User: The target is YqaI-like protein, from Bacillaceae.
Target sequence: MALEHPVIESIERTGFPVDLSEADHYGLDALGNEVFVGDDIYVFEEEFFLKETLLQETKETLQILGAEEMKA
Starting nanobody, with both chains numbered sequentially: QVQLQESGGGLVQAGGSLRVSCAASGRTLSSYTVAWFRQAPGKEREFLAAMNSLGRTLYGDSVRGRFTISRDYAKNSVDLQLDGLRPEDTAVYYCAARRGPPIPVPSELYSYWGQGTQVTVSS

Predicted starting complex, target first:
């Protein structure tokens, strides 16, 4: 019996390796950061911002202004 | 508000080139993100390329290296140069705009749309 490993099981089931680092693009945020589907973002009016790139004060300001936090 | 009109579509042989243009009236496009999408019959609308108000660009994977987006300030237009065309590039090509700077990929995040221009690539 072969050892069960997530990558090995994926290859056997699909016939091709799954690139776990690959993600669908959501676009560029208002500051030019690349955003992928599933990333945490703040949305304020029609702008969106990748959360992980923001300074803490910027996050707090967006929250005070009523920005929504969501997944891209 | 901005009105968009595409032009430059047509019939071309495989391996050929076309330049499609998105001209605006009503307002300049300088503060907008302008994107090109395409849709073939029976398929989903596909993001191709965009340029934001700051001149940053984003290309879809299927067209990177073959299509080039540029802005023409004199004509108030955003153009897409289509090189190395293949029969699978056959579609209606649409331009869309929204307030910059963000460049979203999902088409539902764009506010203004042109009527489209047909590009047909024969083998």
Every effect discussed here rests on how a structure prediction model scores the interface; the structures are computed too, and nothing has been measured. The first step is L58M + L109R. L58, in CDR2, packs on the target's G27, and L109, in CDR3, packs on the target's Y26. How does the pair fare?

Model: It ranks far lower than the starting design, which remains the incumbent. The model finds no reliable placement for this variant, so there are no new contacts to read. One plausible factor is R109, which puts a charge where an oily side chain lay against an aromatic ring, but the two edits can't be separated.

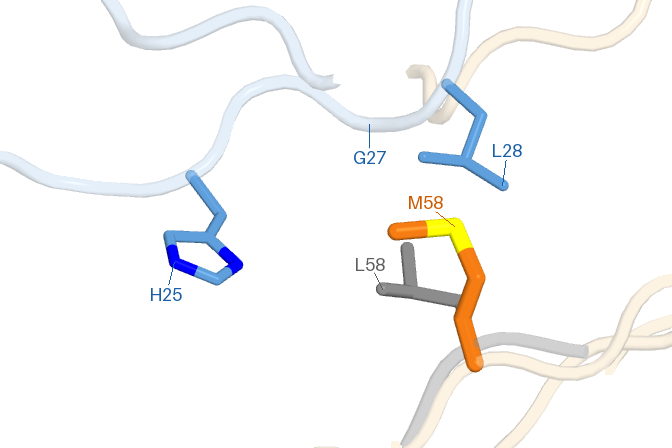
L58M on the binder, laid onto the earlier design's pose, near target residues H25, G27 and L28 (old side chain gray, new one orange, target residues blue). Only one of the repeated predictions is pictured each time, with dashes for its possible hydrogen bonds; the description keeps to bonds found in a majority of the models.

User: The next step is L58F + G100V. L58 still packs on the target's G27, while G100, in CDR3, makes only slight contact with the target's E47. What is the effect?

Model: The pair is predicted to bind far worse, and the incumbent stays. Again the predicted complex is too uncertain to show what F58 or V100 would touch. Both new side chains are bulkier than the old ones, so crowding is a possible cause, though not one the model lets us see.

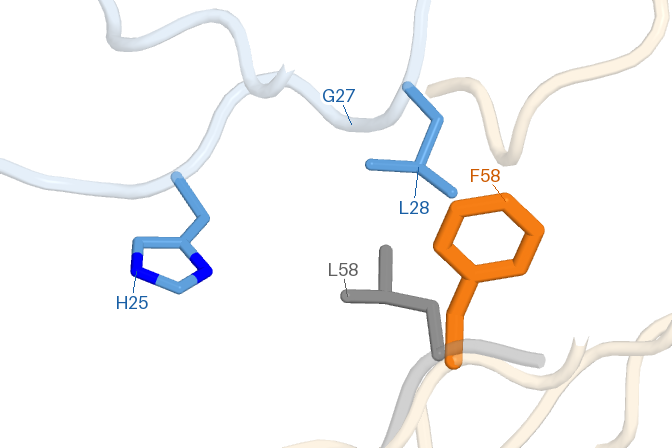
L58F on the binder, laid onto the earlier design's pose, near target residues H25, G27 and L28.

User: Now R56P + I103L. The side chain of R56, in CDR2, hydrogen-bonds to the backbone of the target's L31 and packs on G32. I103, in CDR3, packs on the target's L28 and pairs with it backbone to backbone. What happens?

Model: Predicted affinity is far lower, so the incumbent is unchanged. No dependable pose emerges. Proline has no polar side chain to replace arginine's hydrogen bond, which may matter, but I103L came along with it and the blame can't be divided here.

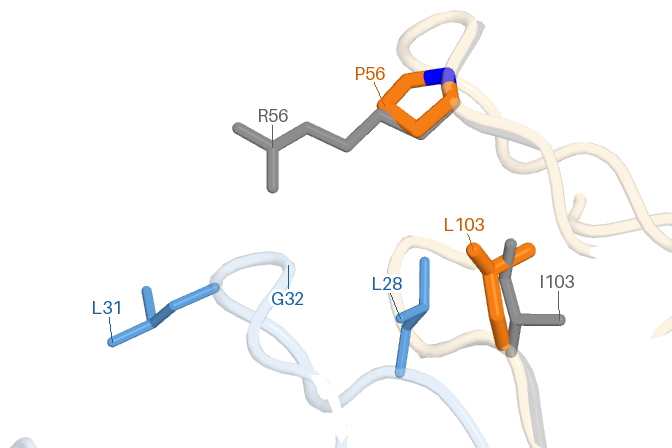
I103L and R56P on the binder, laid onto the earlier design's pose, near target residues L28, L31 and G32.

User: Next, L58I + L109P. The old leucines pack on the target's G27 and Y26, respectively. Where does this rank?

Model: Far lower than the incumbent, which is kept. The model can't place the variant with confidence. Isoleucine is as oily as leucine and about the same size, so those properties don't explain the drop; P109, smaller than the leucine it replaces, may contribute.

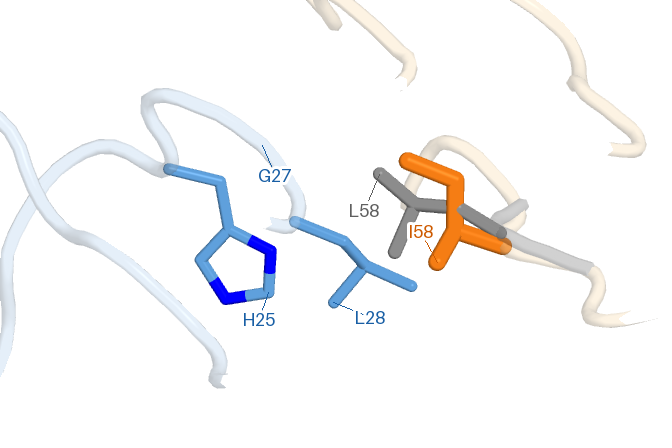
L58I on the binder, laid onto the earlier design's pose, near target residues H25, G27 and L28.

User: Consider L58E + P102L. L58 packs on the target's G27, and P102, in CDR3, packs on the target's A30, E47 and F48. What does the prediction say?

Model: Binding is predicted to weaken greatly, and the incumbent holds. With no trustworthy pose, the new contacts are unknown. E58 swaps an oily side chain for a negative charge, a likely handicap, but P102L may be at fault as well.

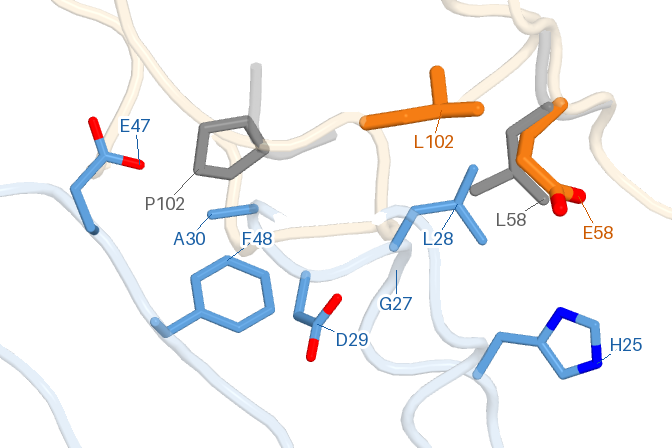
P102L and L58E on the binder, laid onto the earlier design's pose, near target residues H25, G27, L28, D29, A30, E47 and F48.

User: This step is R56L + R98K. R56 hydrogen-bonds through its side chain to the backbone of the target's L31 and packs on G32; R98, in CDR3, does the same kind of bonding to the backbone of the target's E46. How does it compare?

Model: It is predicted to bind worse, so neither edit is carried forward. The interface can't be modelled reliably. Lysine keeps the positive charge at 98, whereas L56 can't make a side-chain hydrogen bond at all; that loss is a reasonable suspect, not a proven one.

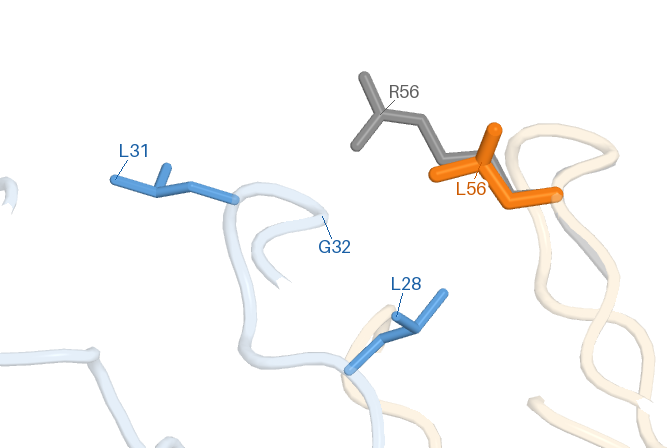
R56L on the binder, laid onto the earlier design's pose, near target residues L28, L31 and G32.

User: Then T28P + P101L. T28, in CDR1, has no steady contact with the target, and P101, in CDR3, packs on the target's A30. What is the outcome?

Model: The double variant ranks far higher and becomes the incumbent. L101 still packs on A30, and its backbone now hydrogen-bonds to E47. Elsewhere, R56 gains packing on L28 and R99 on E46, while P28 still has no steady target contact. Leucine's larger oily side chain probably suits A30, though T28P can't be ruled out as a contributor.

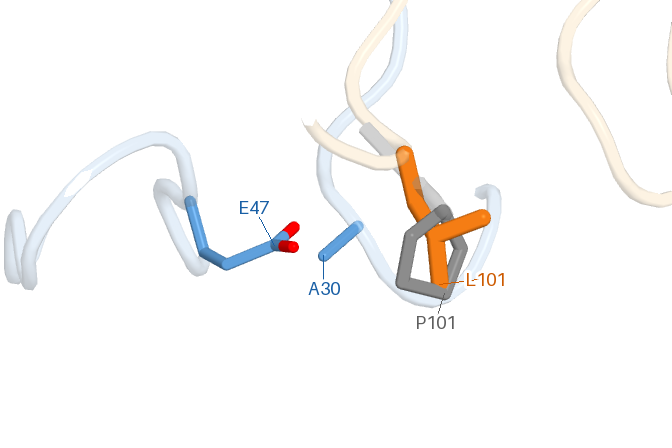
P101L on the binder, near target residues A30 and E47.

User: From that design, L101V + I103F. L101 has the contacts just described; I103 packs on the target's L28 and pairs with its backbone. Better or worse?

Model: Worse, by prediction, and the incumbent stays. V101 packs on A30 and E47 and keeps the backbone bond to E47, and F103 retains both of its contacts with L28. But the whole pose shifts: R56 loses its packing on L28 and G32, L58 loses G27, and the binder's D61 ends up near the target's D19, where like charges should repel. The cost seems to lie away from the edited positions.

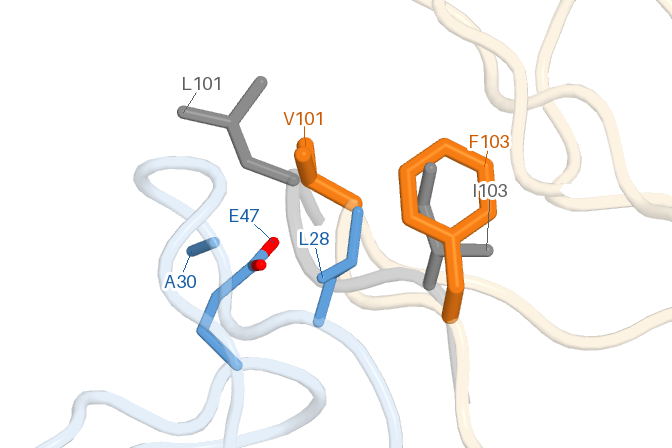
L101V and I103F on the binder, near target residues L28, A30 and E47.

User: Now L58E + V105W. In the incumbent, L58 packs on the target's H25, G27 and L28. V105, in CDR3, packs on H25 and Y26 and pairs with Y26 backbone to backbone. What is predicted?

Model: A far lower predicted affinity, leaving the incumbent in place. The model offers no firm pose. E58 puts a charge where an oily side chain packed, and W105 is much larger than valine; either could be harmful, and this pairing doesn't say which.

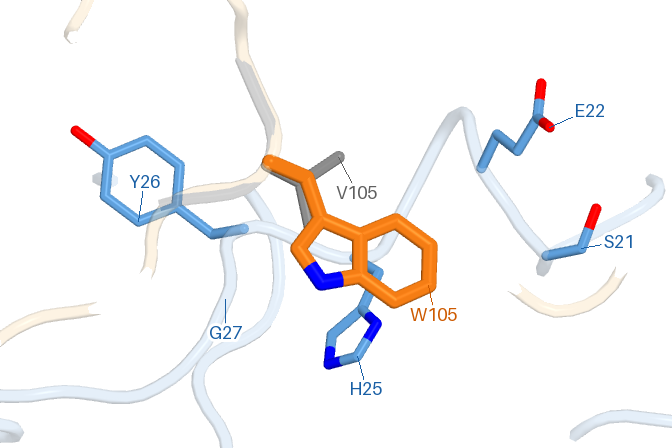
V105W on the binder, laid onto the earlier design's pose, near target residues S21, E22, H25, Y26 and G27.

User: A single edit this time, P102I. P102 packs on the target's D29, A30, E47 and F48. What does isoleucine do there?

Model: It ranks far lower, and P102 is retained. Curiously, I102 keeps all four packing contacts and adds a backbone hydrogen bond to E47. What disappears lies around it: R56 on L28, R99 on E46 and P104 on F48. The extra bulk may disturb those neighbors.

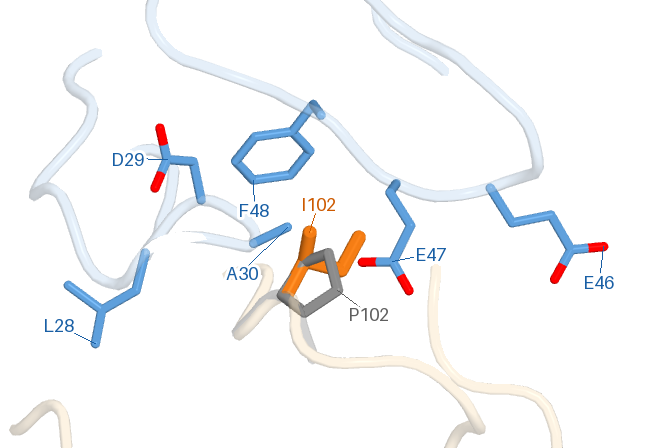
P102I on the binder, with the old binder laid onto the new pose, near target residues L28, D29, A30, E46, E47 and F48.

User: I103L now comes alone. I103 packs on the target's L28 and shares a backbone pairing with it. How much does such a similar residue change?

Model: A great deal: it is predicted to bind far worse, and the incumbent stands. No confident complex is available to show why. Leucine matches isoleucine in size and oiliness, so the sensitivity must come from something subtler, perhaps side-chain shape.

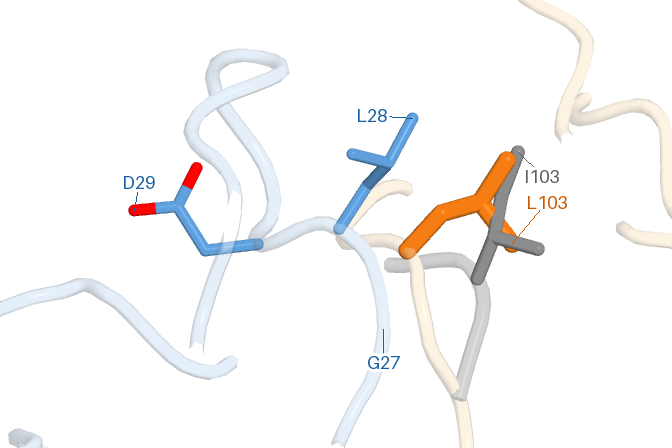
I103L on the binder, laid onto the earlier design's pose, near target residues G27, L28 and D29.

User: Next is R98P + G100L. The R98 side chain hydrogen-bonds to the backbone of the target's E46, and G100 lightly touches the target's E46 and E47. What follows?

Model: Binding is predicted to weaken severely, so the incumbent doesn't change. The new interface can't be resolved. P98 loses arginine's charge and its side-chain hydrogen bond, which probably hurts, while G100L adds bulk beside the same glutamates; their shares are unknown.

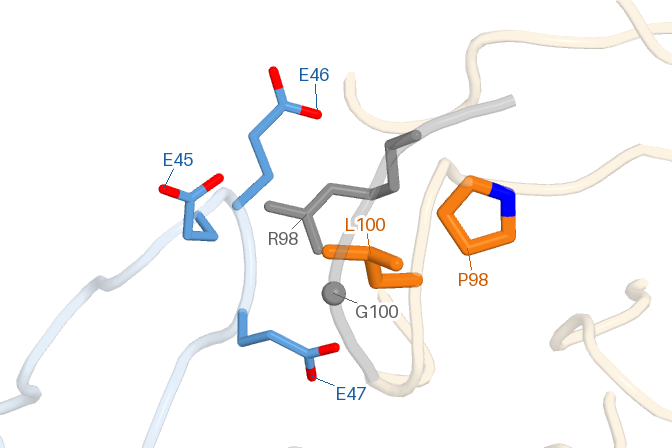
G100L and R98P on the binder, near target residues E45, E46 and E47.

User: Take P102T + P106K. P102 packs on the target's D29, A30, E47 and F48; P106, in CDR3, packs on the target's Y26. Where does this land?

Model: It ranks higher and becomes the incumbent. The T102 side chain hydrogen-bonds to E47 and to the backbones of A30 and F48, its own backbone bonds to E47, and it packs on E47 and F48. K106 only grazes Y26. Packing by R56 on L28, R99 on E46 and L109 on Y26 is lost. Threonine's polar side chain may repay those losses, but the gain belongs to the pair.

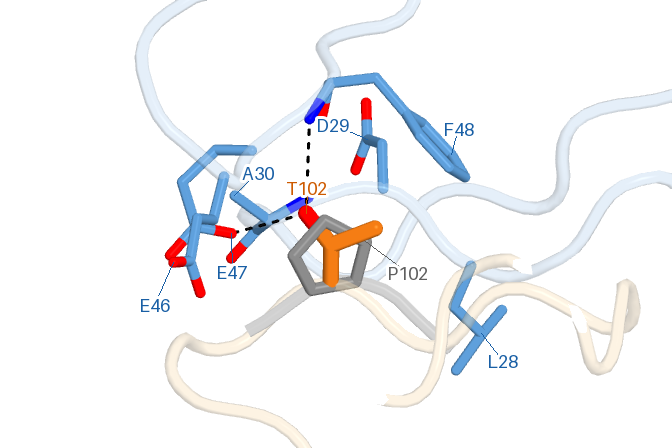
P102T on the binder, near target residues L28, D29, A30, E46, E47 and F48.

User: On the new incumbent, G100Y + I103T. G100 has a slight contact with the target's E47, and I103 packs on L28 and pairs with its backbone. What is the effect?

Model: Predicted affinity is far lower, and both original residues remain. The pose is too uncertain to interpret. T103 is smaller and more polar than isoleucine, so weaker packing on L28 is likely, but the large Y100 may also be to blame.

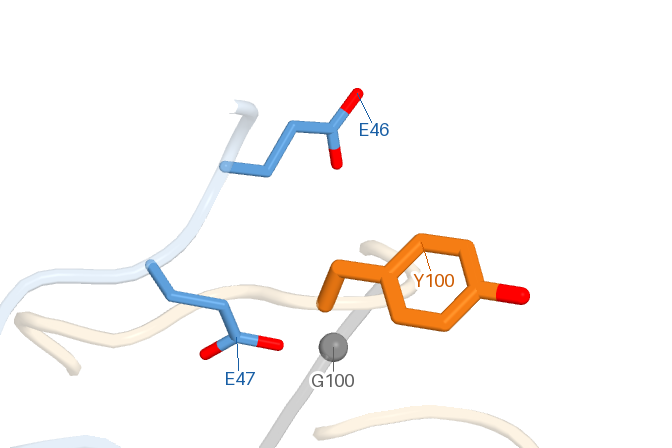
G100Y on the binder, laid onto the earlier design's pose, near target residues E46 and E47.

User: Then P104Y + V105I. P104, in CDR3, lightly touches the target's Y26, G27 and F48. V105 packs on H25 and Y26 and pairs with Y26's backbone. Does the larger pair help?

Model: No, it is predicted to bind worse, so the incumbent stays. Yet Y104 gains a side-chain hydrogen bond to the backbone of E46 and packs on E46 and F48, while I105 keeps valine's contacts and adds G27. R56 also regains L28, and L58 trades L28 for E34. These contacts don't explain the lower rank.

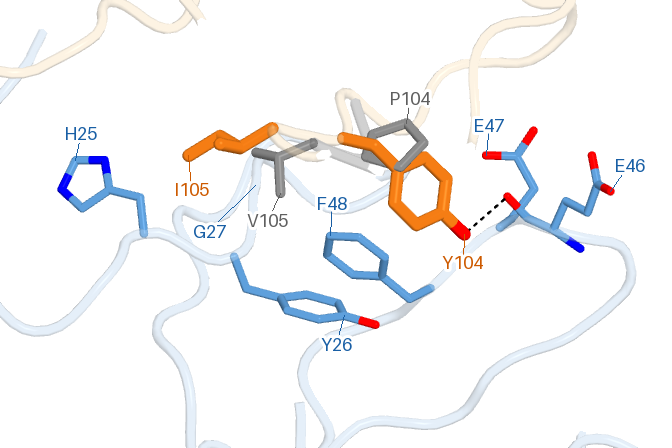
V105I and P104Y on the binder, near target residues H25, Y26, G27, E46, E47 and F48.

User: V105M is tried by itself. V105 has the same contacts with the target's H25 and Y26 as before. What changes?

Model: Almost nothing: predicted affinity is about the same, and the incumbent is kept. M105 packs on H25, Y26 and G27 and preserves the backbone pairing with Y26, while K106 gains packing on Y26. Methionine is oily like valine, which probably explains why it is tolerated.

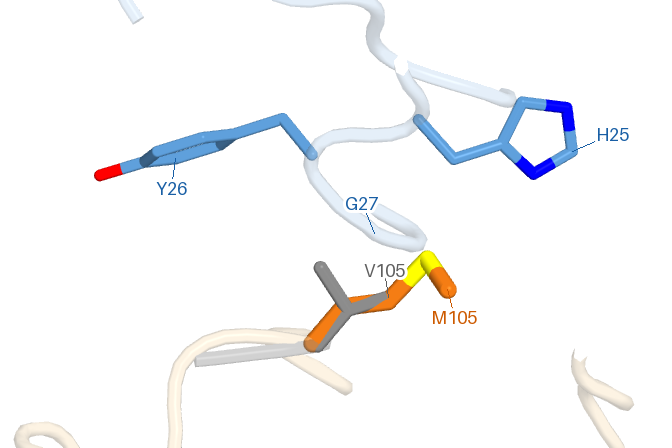
V105M on the binder, near target residues H25, Y26 and G27.

User: Now T102A alone. T102 carries the side-chain hydrogen bonds to E47 and to the backbones of the target's A30 and F48, plus its own backbone bond to E47 and packing on E47 and F48. What does alanine do?

Model: It is predicted to strengthen binding and becomes the incumbent. A102 gives up the side-chain bonds, keeps the backbone bond to E47, and packs on D29 and F48. R56 returns to L28, R99 to E46, and K106 packs on Y26. The smaller side chain may let these neighbors settle, which seems to be worth more than the lost bonds.

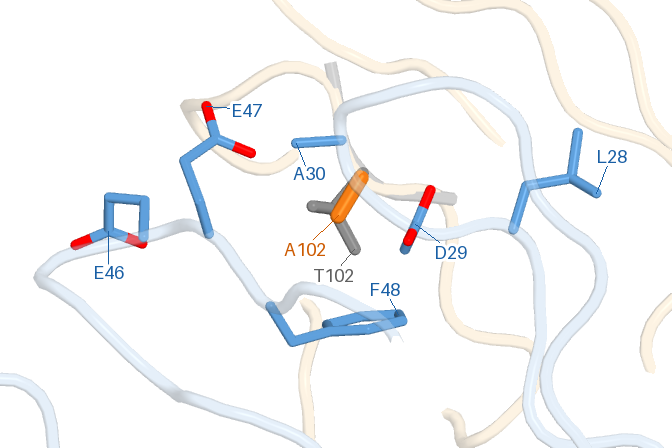
T102A on the binder, near target residues L28, D29, A30, E46, E47 and F48.

User: Next, P104T. P104 packs on the target's F48. How does threonine rank?

Model: Lower, so P104 stays. T104 still packs on F48 and even gains a side-chain hydrogen bond to the backbone of Y26. The contacts leave the result unexplained.

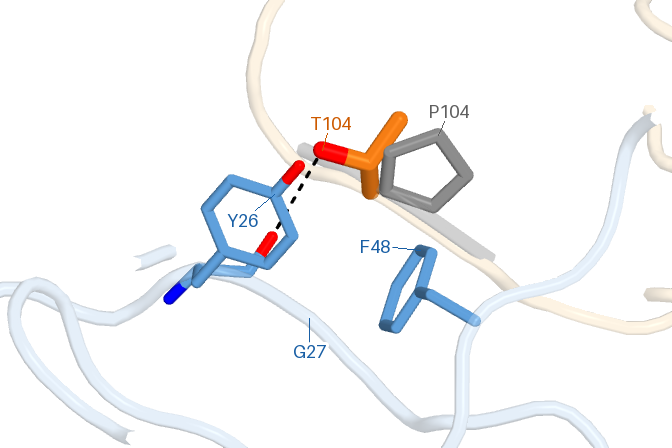
P104T on the binder, near target residues Y26, G27 and F48.

User: And R98T + L101D? The R98 side chain hydrogen-bonds to the backbone of the target's E46; L101 packs on A30, and its backbone bonds to E47.

Model: The pair is predicted to bind worse, and the incumbent is unchanged. T98 merely brushes E46. D101 keeps the backbone bond but loses A30 and sits close to E47, another negative charge. K106 forms a salt bridge with the target's D24, which evidently isn't enough. Repulsion at 101 is a likely cause, alongside the lost arginine.

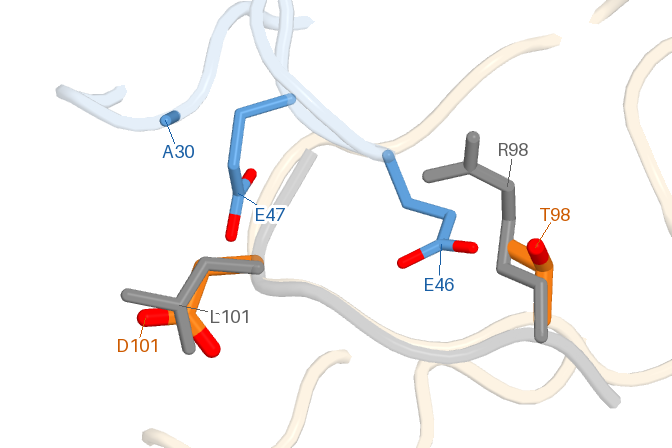
L101D and R98T on the binder, near target residues A30, E46 and E47.

User: Which design stands at the end?

Model: The one carrying T28P + P101L + P102A + P106K, which ranks far higher than the start.
Final sequence: QVQLQESGGGLVQAGGSLRVSCAASGRPLSSYTVAWFRQAPGKEREFLAAMNSLGRTLYGDSVRGRFTISRDYAKNSVDLQLDGLRPEDTAVYYCAARRGLAIPVKSELYSYWGQGTQVTVSS

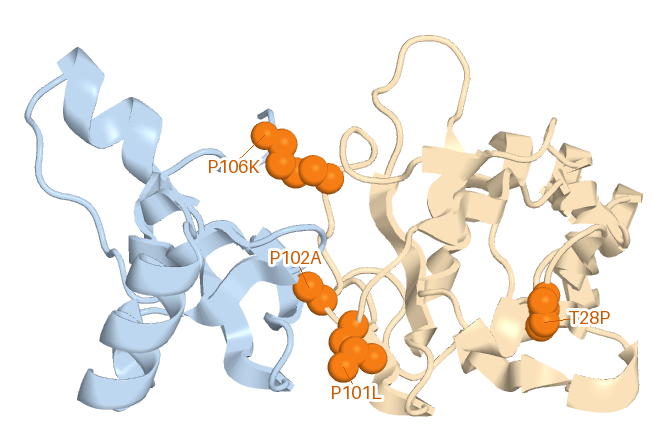
The whole final complex, target pale blue and binder pale orange, with the side chains that differ from the start as orange spheres.

User: So what does this target want from a binder?

Model: The predictions favor a CDR3 that lies along the target's Y26 to A30 and reaches E46 to F48, with CDR2 supporting it. At 103, keep isoleucine: even leucine alone is predicted to be very costly, and phenylalanine and threonine fail in pairs. At 102, choose something small. Alanine ranks above threonine, isoleucine is far worse than proline despite its contacts, and leucine fails in a pair.

At 101, an oily leucine is favored for A30, with the caution that it arrived with T28P; aspartate beside E47 is best avoided. At 105, a modest oily side chain is enough, since valine and methionine rank alike. Keep proline at 104, where threonine alone ranks lower.

Other lessons are less certain because the edits came in pairs. Arginine at 98 and 56 looks worth keeping for its side-chain hydrogen bonding or packing, as does leucine at 58 for packing near G27, and glycine at 100, where every bulkier residue coincides with a large predicted loss. Lysine at 106 is acceptable, but its own share of the gain is unknown.

Above all, don't judge an edit by its new contacts alone. Here, added hydrogen bonds sometimes accompany weaker predicted binding, and a smaller side chain that leaves its neighbors in place can rank higher.